# Minibinder design against histidinol-phosphate aminotransferase

The target is histidinol-phosphate aminotransferase from Spirochaetota.

Target sequence: MKLKANIASLEAYSPGKTAYGAEKLSSNENPLGPSPKARQAIEAVLGQIHRYPDGASTELRRRLAALWNTVPENLIIGSGSDEVFSLIAAAWLASGENAVSAKQTFSQYRYAVTLFGGTMREANLKEGKYNPEKMAALTDSQTRIVFICNPNNPTGTYLNANELAAFIDLLPKDIIIVIDEAYADFADAPDFPNSKQLLRQYDNIVITRTFSKLYGIAGLRVGYGIGSAEICQGAERASMPFNVNVPAQAAACAALDDAEHRQATLELVRREKDFLYREFTRRGYFFYPTQANFICFNAGKPASELWEFIARRGISIRDLNSFGLPDMVRYTIGRREHNERLLAILDELKHHV

Starting binder: MSIREIINELYHALFYVRLPKMKIRRRNNDDDDDDDDDDDDDDDDDDDDDNGEAIKALSAAEKIIEEMLEILYAEHDKQQRQ

Here is the predicted structure of the unmutated complex.
Amino acid sequence: MKLKANIASLEAYSPGKTAYGAEKLSSNENPLGPSPKARQAIEAVLGQIHRYPDGASTELRRRLAALWNTVPENLIIGSGSDEVFSLIAAAWLASGENAVSAKQTFSQYRYAVTLFGGTMREANLKEGKYNPEKMAALTDSQTRIVFICNPNNPTGTYLNANELAAFIDLLPKDIIIVIDEAYADFADAPDFPNSKQLLRQYDNIVITRTFSKLYGIAGLRVGYGIGSAEICQGAERASMPFNVNVPAQAAACAALDDAEHRQATLELVRREKDFLYREFTRRGYFFYPTQANFICFNAGKPASELWEFIARRGISIRDLNSFGLPDMVRYTIGRREHNERLLAILDELKHHV
Amino acid sequence: MSIREIINELYHALFYVRLPKMKIRRRNNDDDDDDDDDDDDDDDDDDDDDNGEAIKALSAAEKIIEEMLEILYAEHDKQQRQ
């Protein structure tokens, strides 16, 4: 038997380097944990997990439609936003066609495209940001999808409202433009794009969001896309039945109601980001100013050496070699005690040169 | 602009000072991959003496930005107590 060539070309998933017993600050998870309302909703449905879920995620879809001032037909719900990327690729990209994204960005875009026999064309970032001119230059008559991560994982950088609109305007209108906003809730720049306005202006975009970061339910695997009914209902045809599990639907709905947990999370991230900016600046570290809940930085060592030193001392961070940033690491902004512990470890490393 | 907004702009300025310093250190480490991610067509010679002057100038700019940040944080912290 022969493995399909496109599947053989995929790197097998490599879980990041393992730091057994370490505090995990490598995957941009919420340091406050899940919403208390989401936890309560999970408990309330544990007795029902022997049953299949609502196959259309009806209540969650209704709630999100209301939140986004749209109709349920303009949504696609997935087992994480990772599945939403795969459903869009499955439905809208034929084998032999191509997609465009950045090189130093979330790897799931390339994975989704390659899984369905497409080619991902990648442009390097410019000063840590997506590069519209180079990405547009990579498009041709076979290009079906452009992926934009905004704020970008792993740099935390962003295209502002004018830049993003100008980029969309550069692209043919028959290309689907996926704007991954997994981290957009953390953005506080006054010029950050308005997603609802973009959805009113363009009928070829899909905004994706997740419950994994702000809402603290990464382990339940629930996310969504918002776009035209044509794009979303086309992608829905590629969905497995019952793709979003019972606790995930209940928890996501409840999390939407937990404004206190969301506000506490945003306040923590903003406060601790400011603290880390000050402390990294004082230490002379290079870092990207970030609109996300993480900081990409360089501490004067190769990423793998930095990772191992920190891991041995109880904190797991992300080595960015696999993102094409071999000198960089990404740190999930944590509670003060973890951020202080990181700084102490980094100070200790300075003395082990 | 509020004090917070000015602080945020100074972090962007700091990034633009520190980015060239980081690129210079990459070249000095004799990295055979000299395709950088910029569309800068500068095929620089790797003269370490010229890089030393560049790092010195960038470090001076960096220090000024850091001093401005300290002043602004002191004022910001004062306003937050009110």

All structures and binding outcomes here are computed predictions, not measurements.

1. The first mutant changes binder arginine 4 to asparagine and arginine 18 to leucine. Arg4 forms a salt bridge with target Asp274, while Arg18 hydrogen-bonds to the target backbone at Thr281 and Tyr285 and lies against Gly284 and Phe286. The pair is computed to be strongly unfavorable, with no reliable placement on the target. Leucine's side chain cannot donate hydrogen bonds, a plausible cause, though Asn4 may contribute.

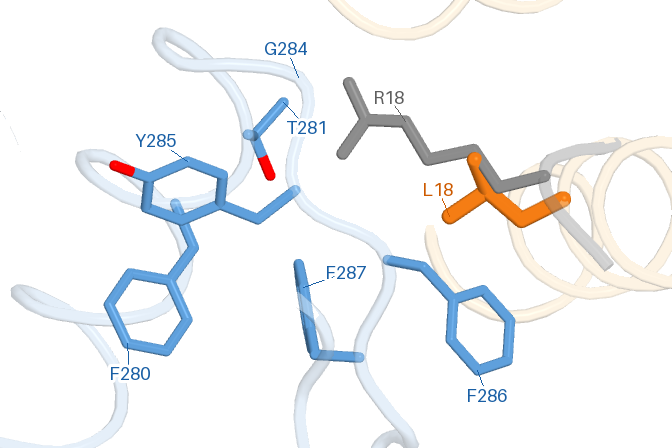
Arginine 18 to leucine, overlaid on the earlier pose near target Thr281, Tyr285 and Phe286, with the old side chain gray, the new one orange and target residues blue. In every panel, a dashed line is a polar contact in that particular model; only those that persist from model to model count as bonds in the text.

2. Binder phenylalanine 15 goes to isoleucine and glutamate 70 to alanine. Phe15 contacts target Glu127, Phe286, Tyr288 and Pro289; Glu70 has no lasting partner. This is computed to be very unfavorable, and the binding mode becomes uncertain. Branched isoleucine may fit poorly against these target loops.

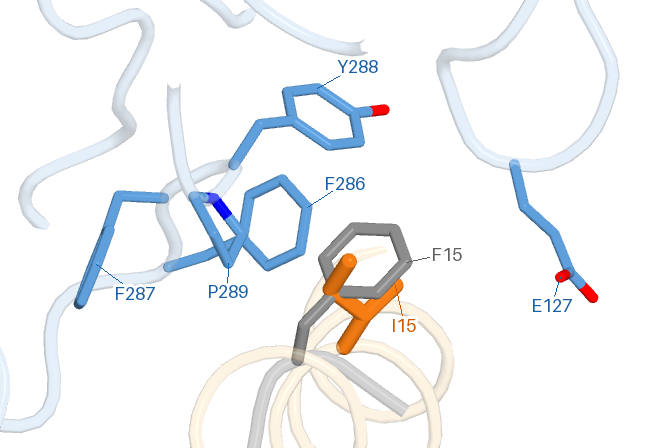
Phenylalanine 15 to isoleucine, near target Glu127, Phe286, Tyr288 and Pro289.

3. The same binder phenylalanine 15 goes to alanine, along with asparagine 29, which has no regular target contact, to arginine. The mutant is computed to be favorable and becomes the running best. Ala15 touches only target Pro289, and Arg29 finds no partner. The binder shifts, bringing its Arg26 to target Asp327 and loosening its Glu66 from target Thr281. A small residue at 15 may let the first helix settle better, though its effect is not isolated.

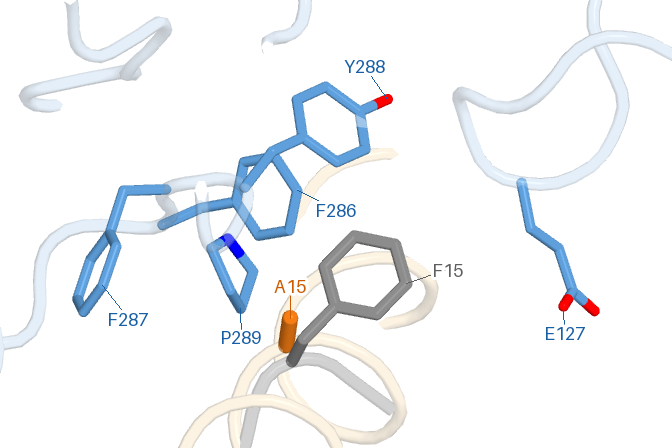
Phenylalanine 15 to alanine, near target Glu127, Phe286, Tyr288 and Pro289.

4. Binder arginine 18, still bonded to the target backbone, goes to phenylalanine, and glutamate 66, which grazes target Thr281, to lysine. The change is computed to be highly unfavorable and leaves no dependable pose. A phenyl ring cannot supply arginine's hydrogen bonds, and the charge reversal at 66 may add to the cost.

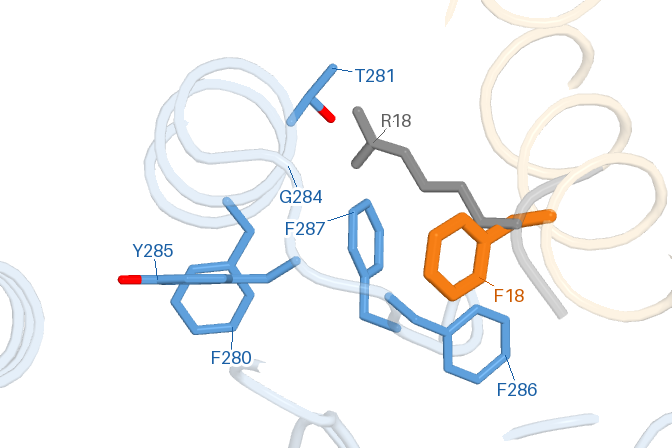
Arginine 18 to phenylalanine, near target Thr281, Tyr285 and Phe286.

5. The binder's first helix receives glutamate 5 to leucine and leucine 14 to phenylalanine. Glu5 brushes target Pro190, and Leu14 rests on target Thr281. Together these are computed to be strongly unfavorable. No convincing complex is predicted, so crowding by the larger ring at 14 is only a guess.

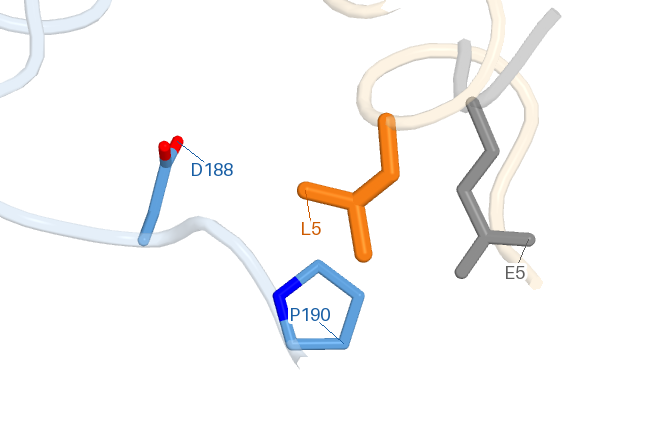
Glutamate 5 to leucine, near target Asp188 and Pro190.

6. In the binder's second helix, tyrosine 73 goes to glutamate and aspartate 77 to asparagine. Tyr73 hydrogen-bonds to target Asp274 and leans on target Arg278, which Asp77 just reaches. The result is computed to be unfavorable. Glu73 forms a salt bridge with Arg278, but Asn77 has no partner, and binder Arg4 sits near the like-charged target Arg270. The new bridge apparently does not repay the lost ring, hydrogen bond and charge at 77.

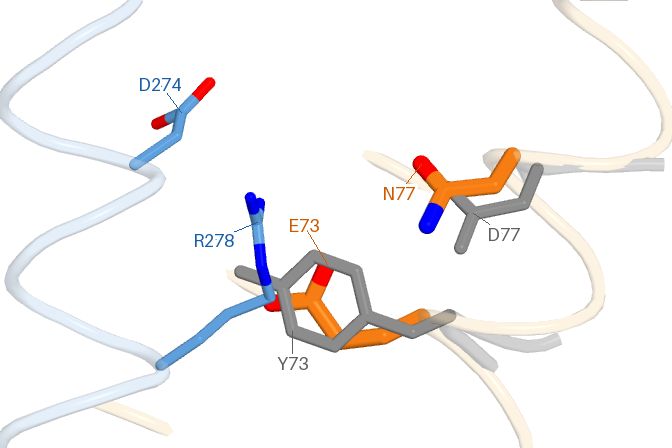
Tyrosine 73 to glutamate and aspartate 77 to asparagine, near target Asp274 and Arg278.

7. Binder alanine 15, next to target Pro289, goes to serine, and arginine 18, at the target's Thr281–Phe286 stretch, to isoleucine. This mutant is computed to be very unfavorable and cannot be placed with confidence. Another nonpolar residue at 18 again points to the missing backbone hydrogen bonds, although serine could also weaken the helix.

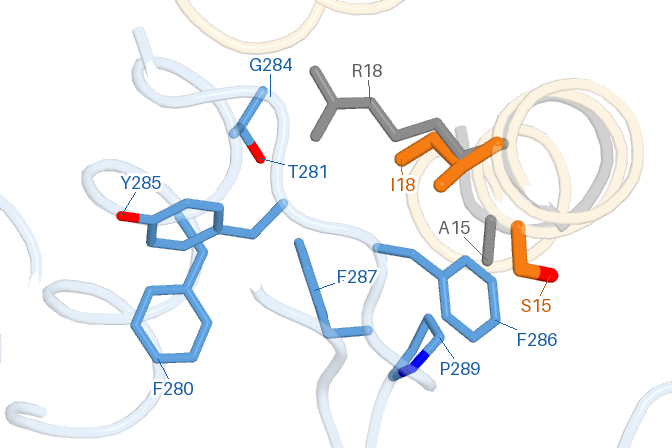
Arginine 18 to isoleucine and alanine 15 to serine, near target Thr281, Tyr285, Phe286 and Pro289.

8. Binder arginine 26, salt-bridged to target Asp327, goes to methionine, and tyrosine 73, against target Asp274 and Arg278, to leucine. The combination is computed to be favorable and is carried forward as the running best. Met26 extends across target Gly300, Lys301, Pro302 and Asp327, while Leu73 keeps contact with Arg278. Binder Arg4 loses its bridge to Asp274. Broader nonpolar contact plausibly outweighs the lost polar bonds, but neither replacement can be credited alone.

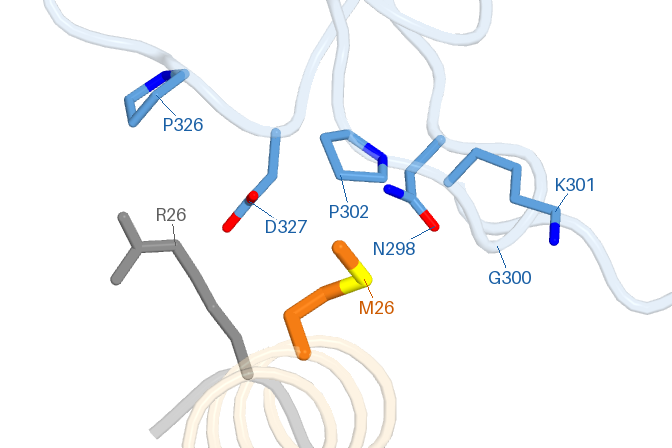
Arginine 26 to methionine, near target Gly300, Lys301, Pro302 and Asp327.

9. Binder aspartate 30, in the first helix, goes to glycine, and aspartate 35, in the following loop, to serine. Neither has a consistent target contact. The effect is computed to be neutral, and the running best stands. The new residues also stay clear of the target, which probably explains the tolerance.

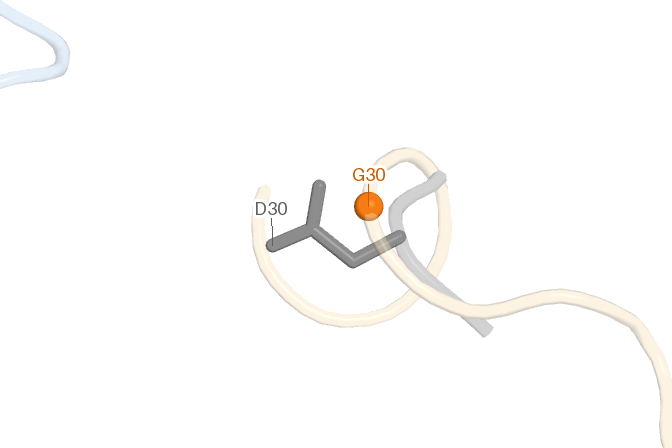
Aspartate 30 to glycine, with no target residue close enough to draw.

10. Binder tyrosine 11, lying against target Tyr277 and Phe287, goes to glutamate, and leucine 73, on target Arg278, back to tyrosine. The outcome is computed to be unfavorable. Glu11 retains only Tyr277, and Tyr73 touches Arg278. The pose moves, and binder Met26 leaves target Lys301 and Pro302. Binder Arg4 and Glu70 gain salt bridges to target Asp274 and Arg282, and binder Tyr16 bonds to the backbone of target Glu127. These gains seem insufficient to offset the lost aromatic and methionine contacts.

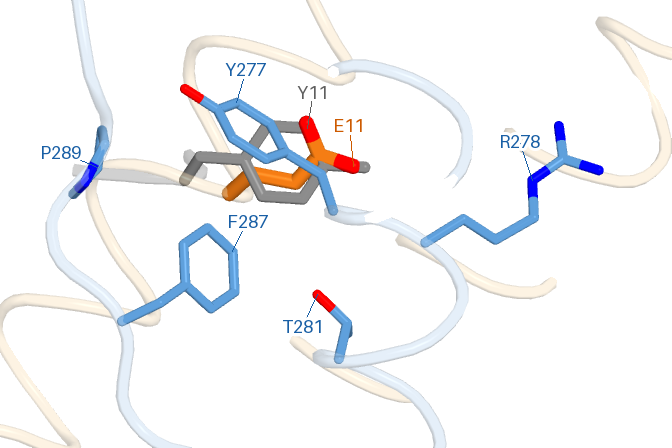
Tyrosine 11 to glutamate, near target Tyr277 and Phe287.

11. Binder histidine 12, which contacts target Pro289, goes to glutamine, and aspartate 39, an unpartnered loop residue, to glutamate. This is computed to make little difference and is not kept. Gln12 still meets Pro289, and Glu39 remains free. Glutamine's similar reach probably lets it stand in for histidine.

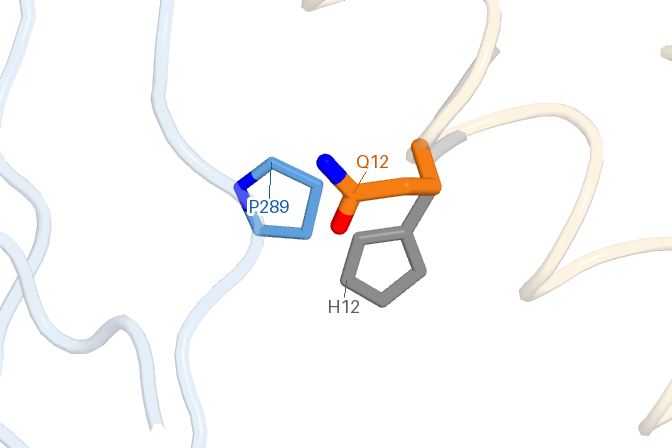
Histidine 12 to glutamine, near target Pro289.

12. Binder arginine 4, close to target Arg270, goes to glutamine, as does aspartate 77, now salt-bridged to target Arg278. The pair is computed to be unfavorable. Neither glutamine holds a target contact. Losing the bridge at 77 likely costs more than is gained by easing repulsion at 4.

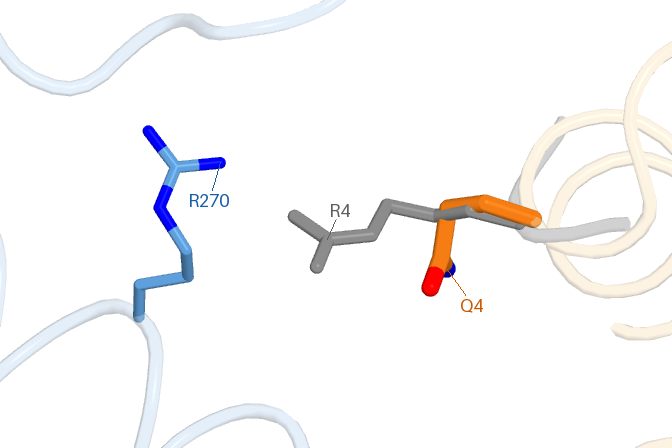
Arginine 4 to glutamine, near target Arg270.

13. Binder glutamate 66, at the edge of target Thr281, goes to glutamine, and leucine 73, against target Arg278, to lysine. These replacements are computed to be strongly unfavorable. Gln66 settles onto Thr281, while Lys73 puts a positive charge beside Arg278. Repulsion there is the likeliest explanation.

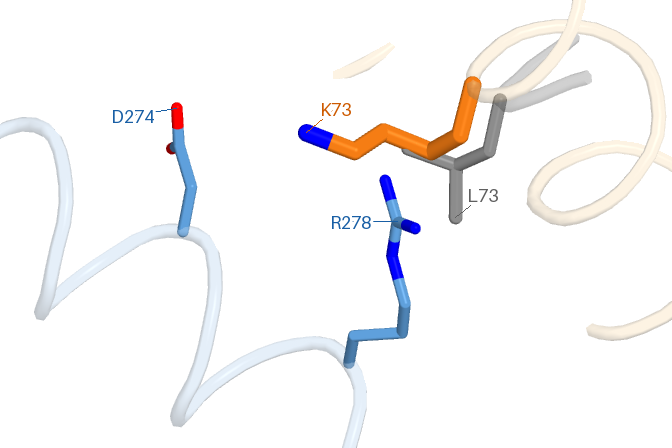
Leucine 73 to lysine, near target Asp274 and Arg278.

14. Binder histidine 12 goes to asparagine and alanine 15 back to phenylalanine; both old residues touch target Pro289. The mutant is computed to be highly unfavorable. Asn12 only skims Pro289, while Phe15 contacts target Phe286, Tyr288 and Pro289. Binder Arg4 regains target Asp274, but Arg18 no longer rests on target Thr281, and Met26 loses target Lys301 and Pro302. The ring may wedge the helix away from those sites.

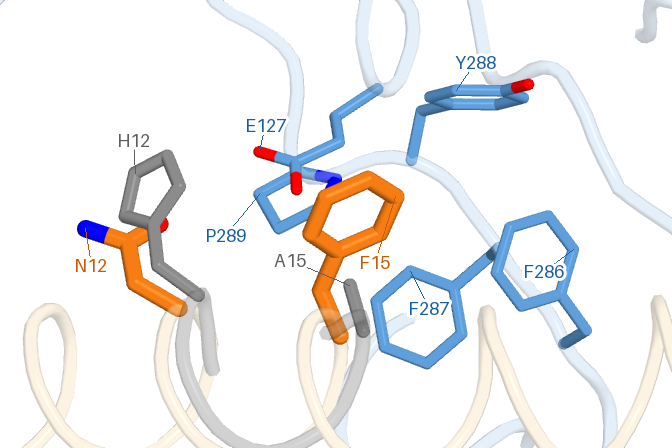
Alanine 15 to phenylalanine and histidine 12 to asparagine, near target Phe286, Tyr288 and Pro289.

15. Binder arginine 18, bonded to the backbone of target Thr281 and Tyr285, goes to methionine, and aspartate 77, paired with target Arg278, to glutamate. The change is computed to be unfavorable. Met18 keeps only target Phe286, and Glu77 scarcely reaches Arg278. Binder Arg4 recovers target Asp274, while Met26 slips off target Lys301 and Pro302. Methionine seems to mimic arginine's flexible stem but lacks its hydrogen-bonding tip.

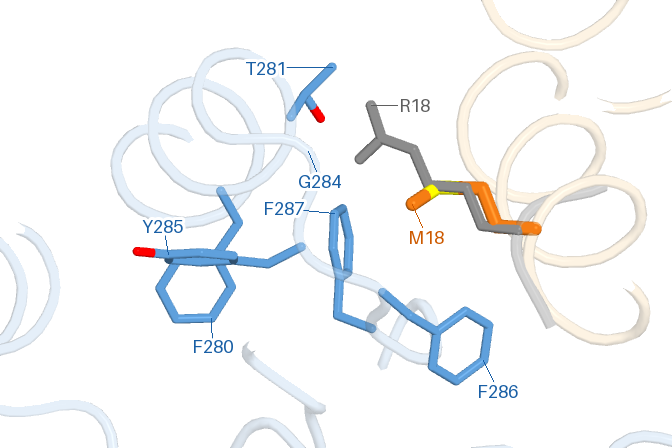
Arginine 18 to methionine, near target Thr281, Tyr285 and Phe286.

16. Binder histidine 12 and alanine 15, both on target Pro289, each go to leucine. This is computed to be very unfavorable. Leu12 hardly meets Pro289, Leu15 contacts target Phe286, Tyr288 and Pro289, and binder Met26 again loses target Lys301 and Pro302. The resemblance to mutant 14 suggests that bulk at 15 displaces the helix, though both also change position 12.

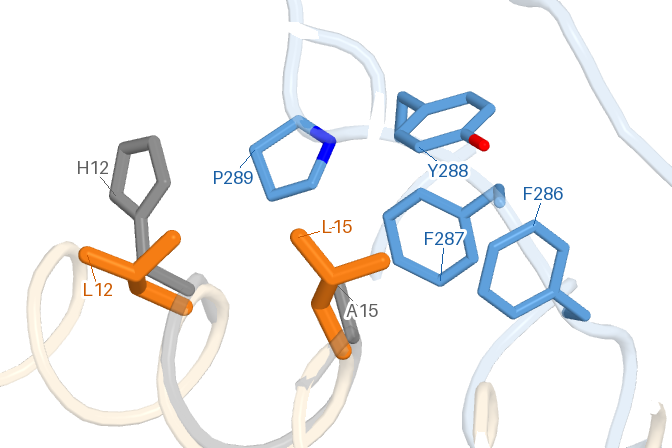
Alanine 15 to leucine and histidine 12 to leucine, near target Phe286, Tyr288 and Pro289.

The overall best is mutant 8, carrying phenylalanine 15 to alanine, arginine 26 to methionine, asparagine 29 to arginine and tyrosine 73 to leucine. It has a confidently modelled interface and is predicted to bind far better than the starting design.

Final binder: MSIREIINELYHALAYVRLPKMKIRMRNRDDDDDDDDDDDDDDDDDDDDDNGEAIKALSAAEKIIEEMLEILLAEHDKQQRQ

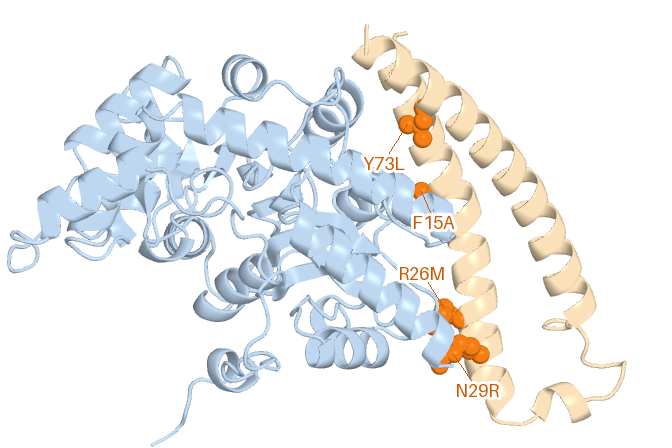
The final complex, with the target pale blue, the binder pale orange and side chains that differ from the start as orange spheres.

Since replacements come in pairs, preferences at single positions are inferences. On the binder's first helix, the predictions favor Arg18 hydrogen-bonding to the target backbone at Thr281 and Tyr285, aromatic Tyr11 against target Tyr277 and Phe287, and flexible Met26 over target Gly300–Pro302. Beside target Pro289, they favor small Ala15 and histidine or glutamine at 12. Binder Leu14 on target Thr281, and Leu19 and Met22 on target Phe286, complete the nonpolar face. On the second helix, target Arg278 is best met by nonpolar Leu73 and negatively charged Asp77.

The predictions argue against nonpolar residues at binder position 18, bulk at 15, and charge at 11 or 73, especially a positive charge next to target Arg278. Regaining the salt bridge to target Asp274 does not appear worth pulling binder Met26 off its patch.